The target was a nucleotidyltransferase from Ignavibacteriales, or possibly one domain of it: MSTDTIKEKIEKNKPEIAEKFFVKEIGLFGSYVRNEQTPKSDLDVLVDFYKPIGWDVVDLQDYLQKLLGVKVDLVLKKGLIRNKKLWKLVKQEVLYV

The starting antibody Fv, numbered sequentially along each chain, was: VH: DVQLQESGPSLVKPSQTLSLTCSVTGDSLFLPRWSWIRKFPGNRLEYMGYVRYNGNTNYNPSLKSRISITRDTSKNQYYLDLNSVTTEDTATYYCANGRFEYWGQGTLVTVSA VL: DIVLTQSPATLSVTPGNSVSLSCRASQSIEDLLHWYQQKSHESPRLLIKYADTRMSGIPSRFSGSGSGTDFTLSINSVETEDFGMYFCQQSETPSSTFGGGTKLEIK

Predicted starting complex, target first:
Amino acid sequence: MSTDTIKEKIEKNKPEIAEKFFVKEIGLFGSYVRNEQTPKSDLDVLVDFYKPIGWDVVDLQDYLQKLLGVKVDLVLKKGLIRNKKLWKLVKQEVLYV
Amino acid sequence: DVQLQESGPSLVKPSQTLSLTCSVTGDSLFLPRWSWIRKFPGNRLEYMGYVRYNGNTNYNPSLKSRISITRDTSKNQYYLDLNSVTTEDTATYYCANGRFEYWGQGTLVTVSA
Amino acid sequence: DIVLTQSPATLSVTPGNSVSLSCRASQSIEDLLHWYQQKSHESPRLLIKYADTRMSGIPSRFSGSGSGTDFTLSINSVETEDFGMYFCQQSETPSSTFGGGTKLEIK
């Protein structure tokens, strides 16, 4: 599945993702953005929320995996930005949807 | 647009296994986790457990030795098994999604000799 | 593990008056607290999620507030259709818990 197809599927569902899961922003990074993915690659997804949703984040992960048909590695922006070195790398390549 | 329906016996004898089915119809794309909750006489609600779409479960510690929640994703059905029931397990049993946004109508199960 | 204590157990109110229902958590659950209404012979209905976010279709007379351990459901100008049971529920942990409920009844 191409990165463009993944982006389109997320875009079509973005209003409901925002409403159902309190998602403020969602973006792609990692191998799928660099076009280096293999069929076994995890999709790296960066999310930020209007407010923390606690354990309900497992529902967002499961939803995205079902929607996209690939294994999703869900990364929370607020945790990521505390690691300035890693955030700098991700910030340079993230493709916001 | 999502509908949940519980089914199973209304009367179970002590020491038997209570087995219920939750059938889900309608668009459930955003609902990957399914839960069982029961309401005792006296209006107390108890979370029993959930199963995720991937098969992983969580159970209320008070039920852990007796409960099993499974699923058949091809039928969009979710199952509750509660072993070794007693009269204290008499309750109305509900299925719901993981965030308890959608609920079935409930089914009263009486445990009586 | 996390105990939710609702008070009062029963609240009698004349329609038109306003009420507040309390839910207290045994430890901080941030704002991961949700409110449900259950009328006789009906299934529970989610009113408020994440302490203060009203669900679509819920009348504006319902509001939620609080964080940490102390939470309040407020009903401004109670209507006859509002009578029934009210429950709080926490989602901080994978094994969720419900409060004991508050019965809202006509005075």
């Amino acid at each position: 599945m191409s990165t463009d197809t993944i982006k389109e599927k997320i875009e079509k569902n973005k209003p409901e993702i925002a409403e159902k899961f309190f998602v403020k922003e969602i973006g792609l990074f990692g191998s799928y953005v660099r076009n280096e993915q293999t069929p076994k690659s995890d999709l790296d997804v960066l999310v930020d929320f209007y407010k923390p949703i606690g354990w309900d984040v497992v529902d967002l992960q499961d939803y995205l995996q079902k929607l996209l048909g690939v294994k999703v590695d869900l990364v929370l922006k607020k945790g990521l930005i505390r690691n300035k070195k890693l955030w700098k790398l991700v910030k340079q390549e993230v493709l916001y949807v | 647009d999502v509908q949940l329906q519980e089914s199973g016996p209304s009367l179970v004898k002590p020491s038997q296994t209570l087995s219920l089915t939750c059938s889900v119809t309608g668009d459930s794309l955003f609902l990957p986790r399914w839960s069982w909750i029961r309401k005792f006489p006296g209006n107390r609600l108890e979370y029993m457990g959930y199963v995720r779409y991937n098969g992983n479960t969580n159970y209320n510690p008070s039920l852990k030795s007796r409960i099993s929640i499974t699923r058949d994703t091809s039928k969009n059905q979710y199952y509750l098994d509660l072993n070794s029931v007693t009269t204290e397990d008499t309750a109305t049993y509900y299925c719901a999604n993981g965030r308890f946004e959608y609920w079935g109508q409930g089914t009263l199960v009486t445990v009586s000799a | 593990d996390i105990v939710l204590t609702q008070s009062p157990a029963t609240l009698s109110v004349t329609p038109g008056n306003s009420v507040s229902l309390s839910c207290r958590a045994s430890q901080s659950i941030e704002d991961l607290l949700h409110w449900y209404q259950q009328k006789s012979h009906e299934s529970p209905r989610l009113l408020i999620k994440y302490a203060d976010t009203r669900m679509s279709g819920i009348p504006s007379r319902f509001s939620g507030s609080g964080s940490g351990t102390d939470f309040t459901l407020s009903i401004n100008s109670v209507e006859t259709e509002d009578f029934g049971m009210y429950f709080c529920q926490q989602s901080e942990t994978p094994s969720s818990t419900f409060g004991g409920g508050t019965k809202l009844e006509i005075k």

All structures and binding effects described here were predicted by computation, and none was measured experimentally.

The first trial made the light-chain substitution L32Q in CDR-L1, where the leucine had rested against target I53 and G54. The variant was predicted to bind far worse, and the starting design remained the parent sequence. No reliable model of the complex emerged, but a polar amide was probably a poor partner for this nonpolar patch.

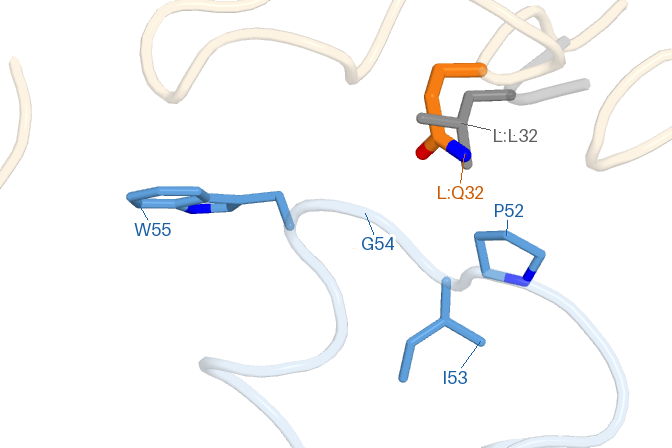
Light-chain L32Q is shown with the old side chain in gray, the new one in orange, and target P52, I53, G54 and W55 in blue. The close-ups each come from a single predicted structure, whose polar contacts are dashed; the discussion ignores those that don't recur across predictions.

Trial 2 combined heavy-chain Y53R in CDR-H2 with light-chain Y50L in CDR-L2. The heavy-chain tyrosine had touched target K66, while the light-chain tyrosine had contacted target F22, K51 and I53 and made hydrogen bonds to K51 and D56. The predicted effect was negative, and the pair was dropped. The binding geometry was uncertain. Arginine may have been repelled by target K66, and leucine lacked the tyrosine's ring and hydroxyl, so either could have been responsible.

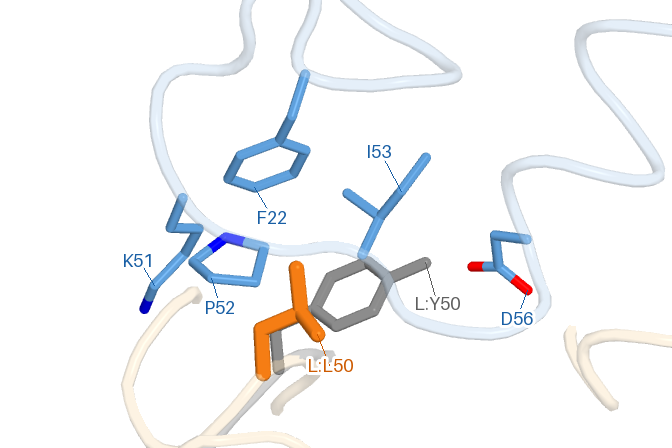
Light-chain Y50L is shown with target F22, K51, P52, I53 and D56.

Trial 3 paired heavy-chain R99L in CDR-H3 with light-chain L32F, at the leucine beside target I53 and G54. The arginine had formed a salt bridge with target D59, hydrogen-bonded to the K20 backbone and lain against F21 and D56. Predicted binding was far worse, and neither substitution was kept. The complex could not be modelled with confidence. Loss of the arginine's polar bonds and crowding by the phenylalanine were both plausible causes.

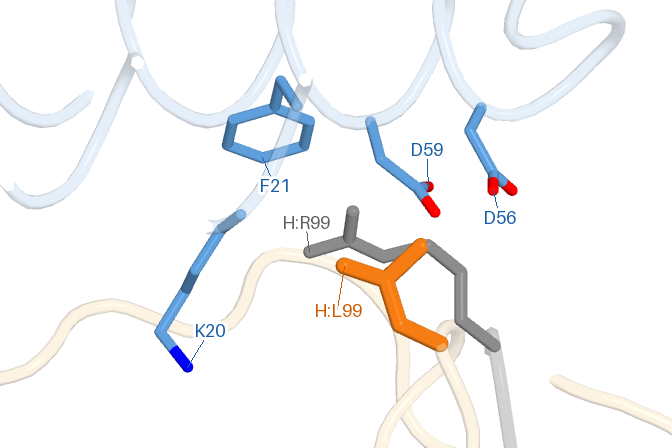
Heavy-chain R99L is shown with target K20, F21, D56 and D59.

Trial 4 reversed the charge of the same arginine with heavy-chain R99E and added heavy-chain P32T in CDR-H1, where the proline had touched target D59 and D62. The predicted effect was neutral, so the parent sequence stood. The glutamate formed a salt bridge with target K20 but sat near the like charges of D56 and D59, and the threonine retained only the D62 contact. New CDR-H1 contacts with target K66 and L67 may have helped offset the repulsion.

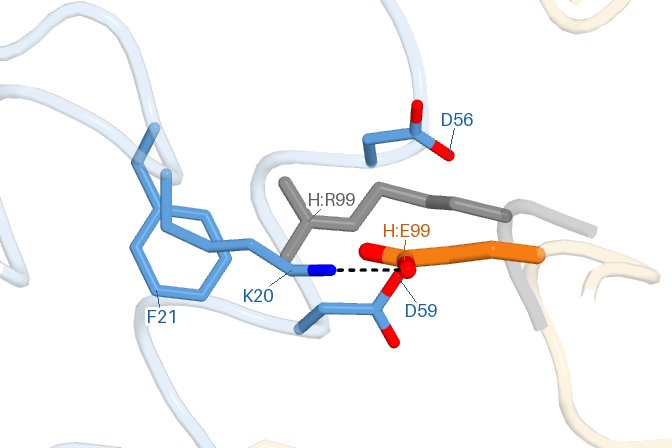
Heavy-chain R99E is shown with target K20, F21, D56 and D59.

Trial 5 introduced heavy-chain F30N and Y53W. The phenylalanine, in CDR-H1, had nestled among target E16, K20, F21 and Y63, and the tyrosine had lain against target K66. The predicted effect was strongly negative, and both were discarded. With no dependable structure, the cause remained open. A small, polar asparagine was unlikely to replace a ring next to two aromatic target residues, although the bulky tryptophan may also have contributed.

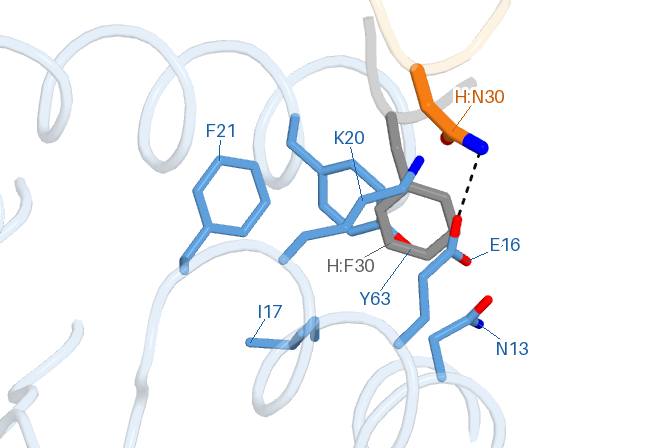
Heavy-chain F30N is shown with target residues including E16, K20, F21 and Y63.

In trial 6, heavy-chain Y53L replaced the tyrosine beside target K66, and light-chain D31E lengthened a CDR-L1 residue that had formed a salt bridge with target K51. This variant was predicted to bind better and became the parent sequence. The leucine touched target D62 as well as K66, and the glutamate preserved the bridge, although heavy-chain Y50 lost its hydrogen bond to target W55. The gain may have reflected a closer fit against the helix or the longer reach of the acid.

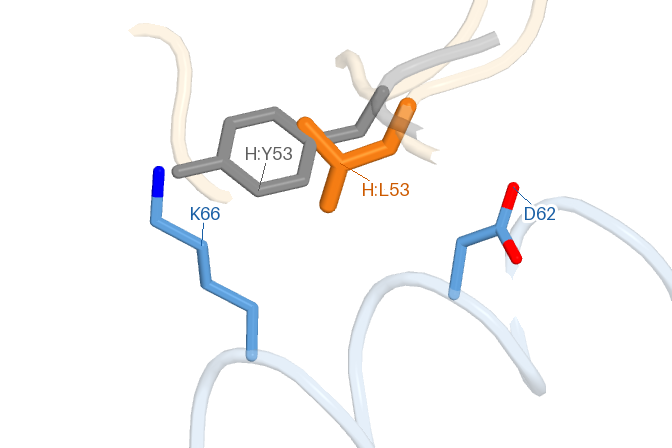
Heavy-chain Y53L is shown with target D62 and K66.

Trial 7 tested heavy-chain P32R with light-chain T93W in CDR-L3. The proline had sat against target D59 and D62, whereas the threonine had only grazed target W55. The pair was predicted to bind worse and was not retained. The tryptophan reached target W55 and V58, but the arginine lay close to the positive charge of target K66. Heavy-chain L53 also lost its contacts, and heavy-chain R99 its bridge to target D59. Disruption along the helix probably outweighed the added packing.

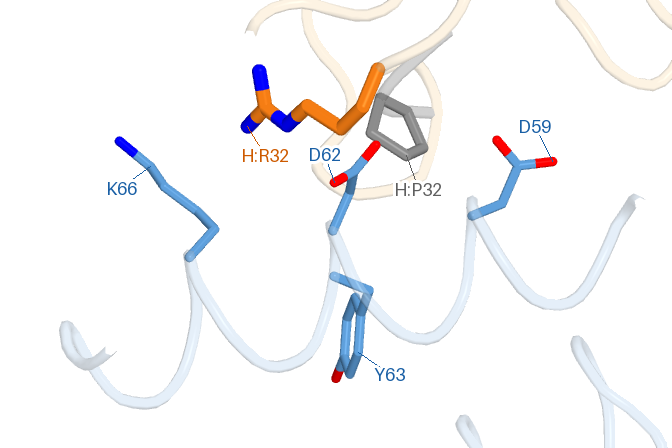
Heavy-chain P32R is shown with target D59, D62, Y63 and K66.

Trial 8 made heavy-chain P32V and L53E, both facing that helix. The proline had contacted target D59 and D62, and the leucine target D62 and K66. The predicted effect was positive, and both substitutions entered the parent sequence. Valine kept the proline's contacts, while glutamate formed a salt bridge with target K66. Pairing the lysine with an opposite charge was a likely source of the gain, although its share could not be separated from the valine's.

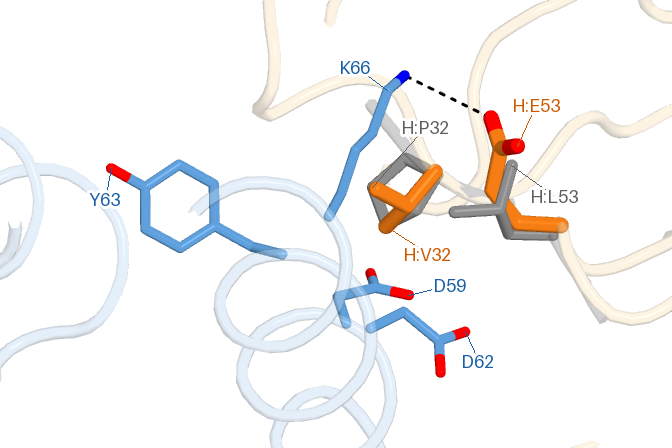
Heavy-chain P32V and L53E are shown with target D59, D62, Y63 and K66.

Trial 9 enlarged two side chains through heavy-chain V32I and light-chain D52E. The valine had touched target D59 and D62, and the CDR-L2 aspartate had formed a salt bridge with target K51. Binding was predicted to be worse, leaving the parent sequence unchanged. The isoleucine added a contact with target Y63 and the glutamate kept the bridge, so the contacts did not explain the decline.

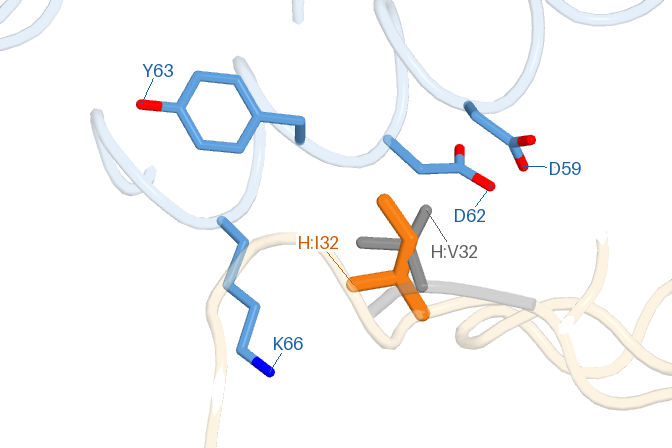
Heavy-chain V32I is shown with target D59, D62, Y63 and K66.

Trial 10 combined heavy-chain Y50I in CDR-H2 with light-chain K49F in the framework. In the starting design, the tyrosine had hydrogen-bonded to target W55. The lysine had bonded to the backbone of target E19 and leaned on F22. The predicted effect was negative, and the pair was set aside. Isoleucine made no lasting contact with the target, while phenylalanine still touched F22 but could not bond to E19. Losing these polar groups may have cost more than new contacts with target K20 and K66 returned.

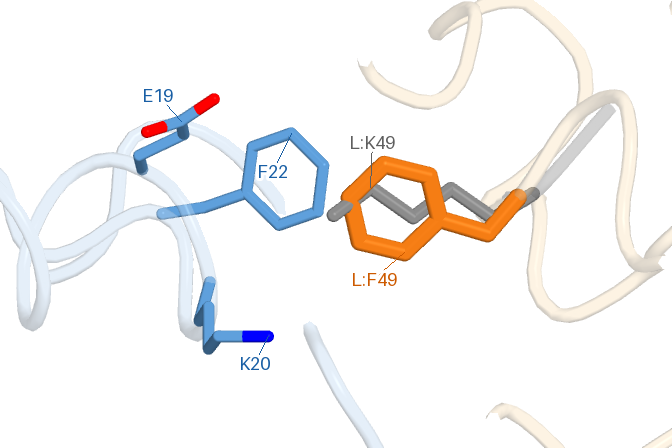
Light-chain K49F is shown with target E19, K20 and F22.

Trial 11 introduced heavy-chain F30W and light-chain S91N. The phenylalanine had occupied the patch formed by target E16, K20, F21 and Y63, and the CDR-L3 serine had brushed target W55 and D56. Predicted binding was about the same, and neither was carried forward. Tryptophan contacted the same residues as phenylalanine, suggesting that the patch accepted either ring. Asparagine made hydrogen bonds with target D56 and the backbone at I53 and W55, which perhaps only repaid the cost of displacing water.

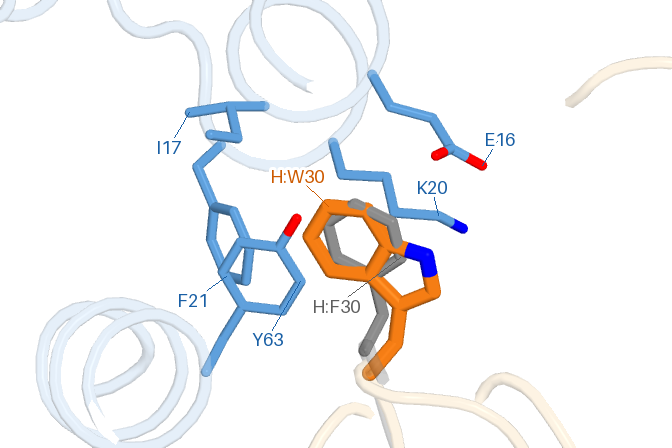
Heavy-chain F30W is shown with target E16, I17, K20, F21 and Y63.

Trial 12 made only light-chain E92Y, at a CDR-L3 position that had lacked any persistent contact with the target. The predicted effect was neutral, and the glutamate stayed. The tyrosine merely skimmed target W55, probably too lightly for its ring to add useful packing.

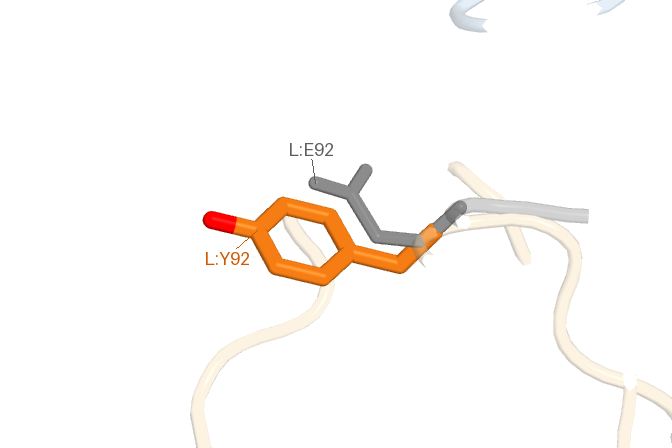
Light-chain E92Y is shown, with no target residue near enough to be drawn.

In trial 13, heavy-chain L31V shortened a CDR-H1 residue that had made marginal contact with target K66. The variant was predicted to bind about as well as the parent sequence, which was retained. Valine was similarly peripheral, suggesting that this side chain contributed little to the interface.

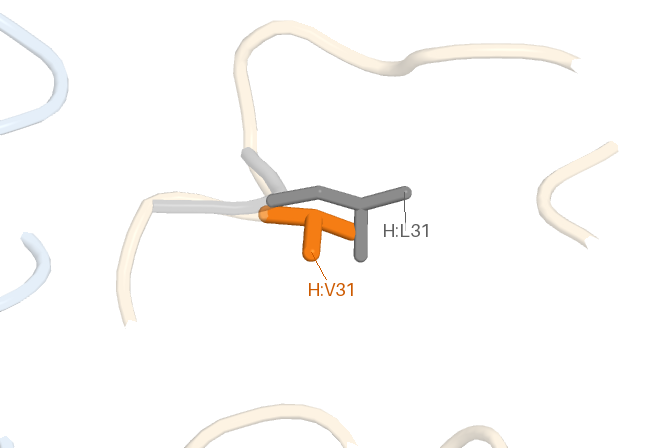
Heavy-chain L31V is shown, with no target residue within drawing range.

Trial 14 tested heavy-chain L29S, at a CDR-H1 leucine that had lain against target Y63, K66 and L67. Predicted binding was essentially unchanged, and the leucine was kept. Serine only grazed target Y63 and K66, while heavy-chain V32 gained a contact with Y63. The leucine's packing therefore appeared dispensable, possibly because the loop compensated.

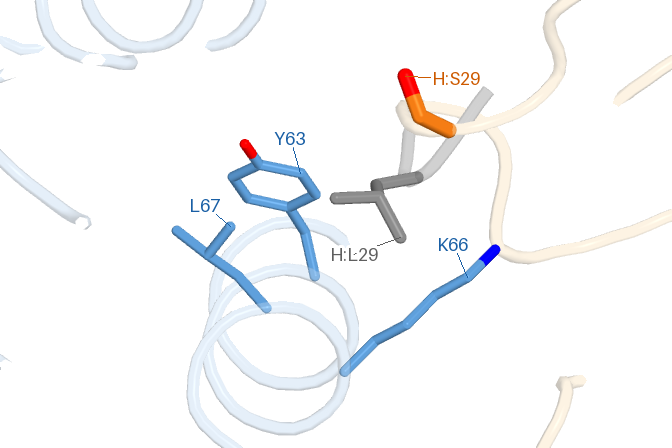
Heavy-chain L29S is shown with target Y63, K66 and L67.

Trial 15 repeated heavy-chain V32I, at the valine touching target D59 and D62, alongside light-chain Y50D. The tyrosine had rested on target F22 and I53 and hydrogen-bonded to K51 and D56. The predicted effect was strongly negative, and both were rejected. Isoleucine again reached target Y63. Aspartate touched target F22 and K51 but lost the I53 contact and the hydrogen bonds, and light-chain E31 and D52 lost their salt bridges to K51. Because the decline exceeded that in trial 9, removal of the tyrosine was probably the main cause.

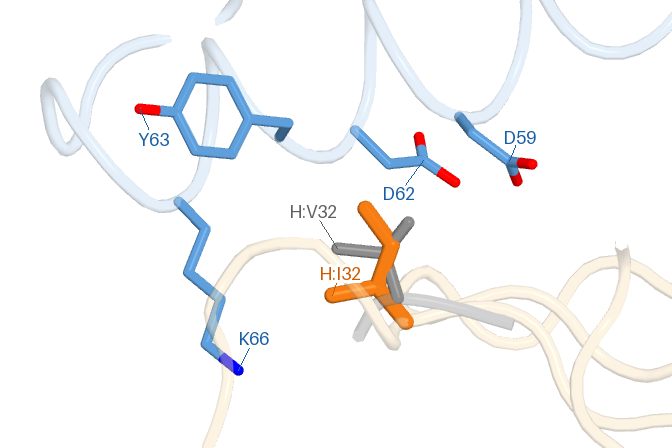
Heavy-chain V32I is shown beside target D59, D62, Y63 and K66.

Trial 16 made light-chain L32V alone, at the leucine contacting target I53 and G54. The variant was predicted to bind better and became the parent sequence. Valine preserved both contacts. In addition, light-chain E30 reached target P52, heavy-chain R33 regained contact with target V58, and the backbone of heavy-chain L31 hydrogen-bonded to target K66. A smaller side chain that was still nonpolar may have let the surfaces settle closer together, consistent with the poor predictions for variants carrying glutamine or phenylalanine here.

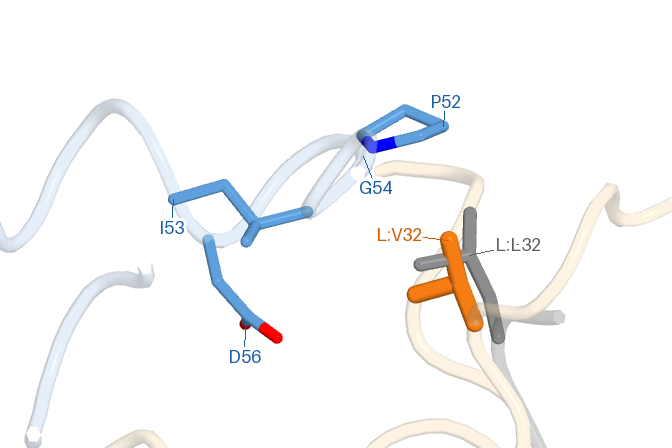
Light-chain L32V is shown with target P52, I53, G54 and D56.

This variant was the best overall and was predicted to bind far better than the starting design, with a confidently modelled interface. It differed from the start by heavy-chain P32V and Y53E and light-chain D31E and L32V.

Its sequence was: VH: DVQLQESGPSLVKPSQTLSLTCSVTGDSLFLVRWSWIRKFPGNRLEYMGYVRENGNTNYNPSLKSRISITRDTSKNQYYLDLNSVTTEDTATYYCANGRFEYWGQGTLVTVSA VL: DIVLTQSPATLSVTPGNSVSLSCRASQSIEEVLHWYQQKSHESPRLLIKYADTRMSGIPSRFSGSGSGTDFTLSINSVETEDFGMYFCQQSETPSSTFGGGTKLEIK

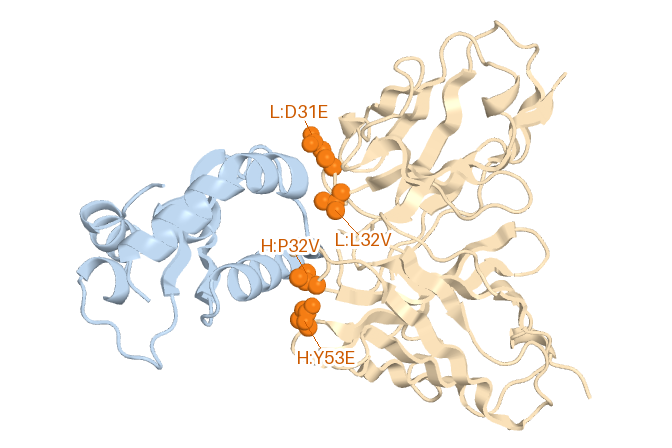
The whole final complex is shown with the target in pale blue, the binder in pale orange, and side chains that differ from the start as orange spheres.

Overall, the predictions favored compact nonpolar contacts and aromatic anchors, surrounded by complementary charges. The clearest preference was for valine at light-chain 32, against target I53 and G54, the only gain isolated by a single substitution. Paired substitutions pointed to tyrosine at light-chain 50, spanning target F22, I53 and D56, and to an aromatic ring at heavy-chain 30, beside target F21 and Y63. The favored design also placed valine at heavy-chain 32, met target K66 with glutamate at heavy-chain 53, and met target K51 with acids at light-chain 31 and 52. Heavy-chain R33, R52 and R99 faced the target's acidic D56, D59 and D62, although the first two arginines were never varied and the third was replaced without net loss in one pair.

The predictions disfavored glutamine at light-chain 32. Subject to the ambiguity of paired substitutions, they also disfavored added bulk there, arginine or isoleucine at heavy-chain 32, removal of either aromatic anchor, and nonpolar replacement of heavy-chain Y50 and light-chain K49 together. The substitutions tried at heavy-chain 29 and 31 and light-chain 92 mattered little, and extra contacts alone did not reliably improve predicted binding.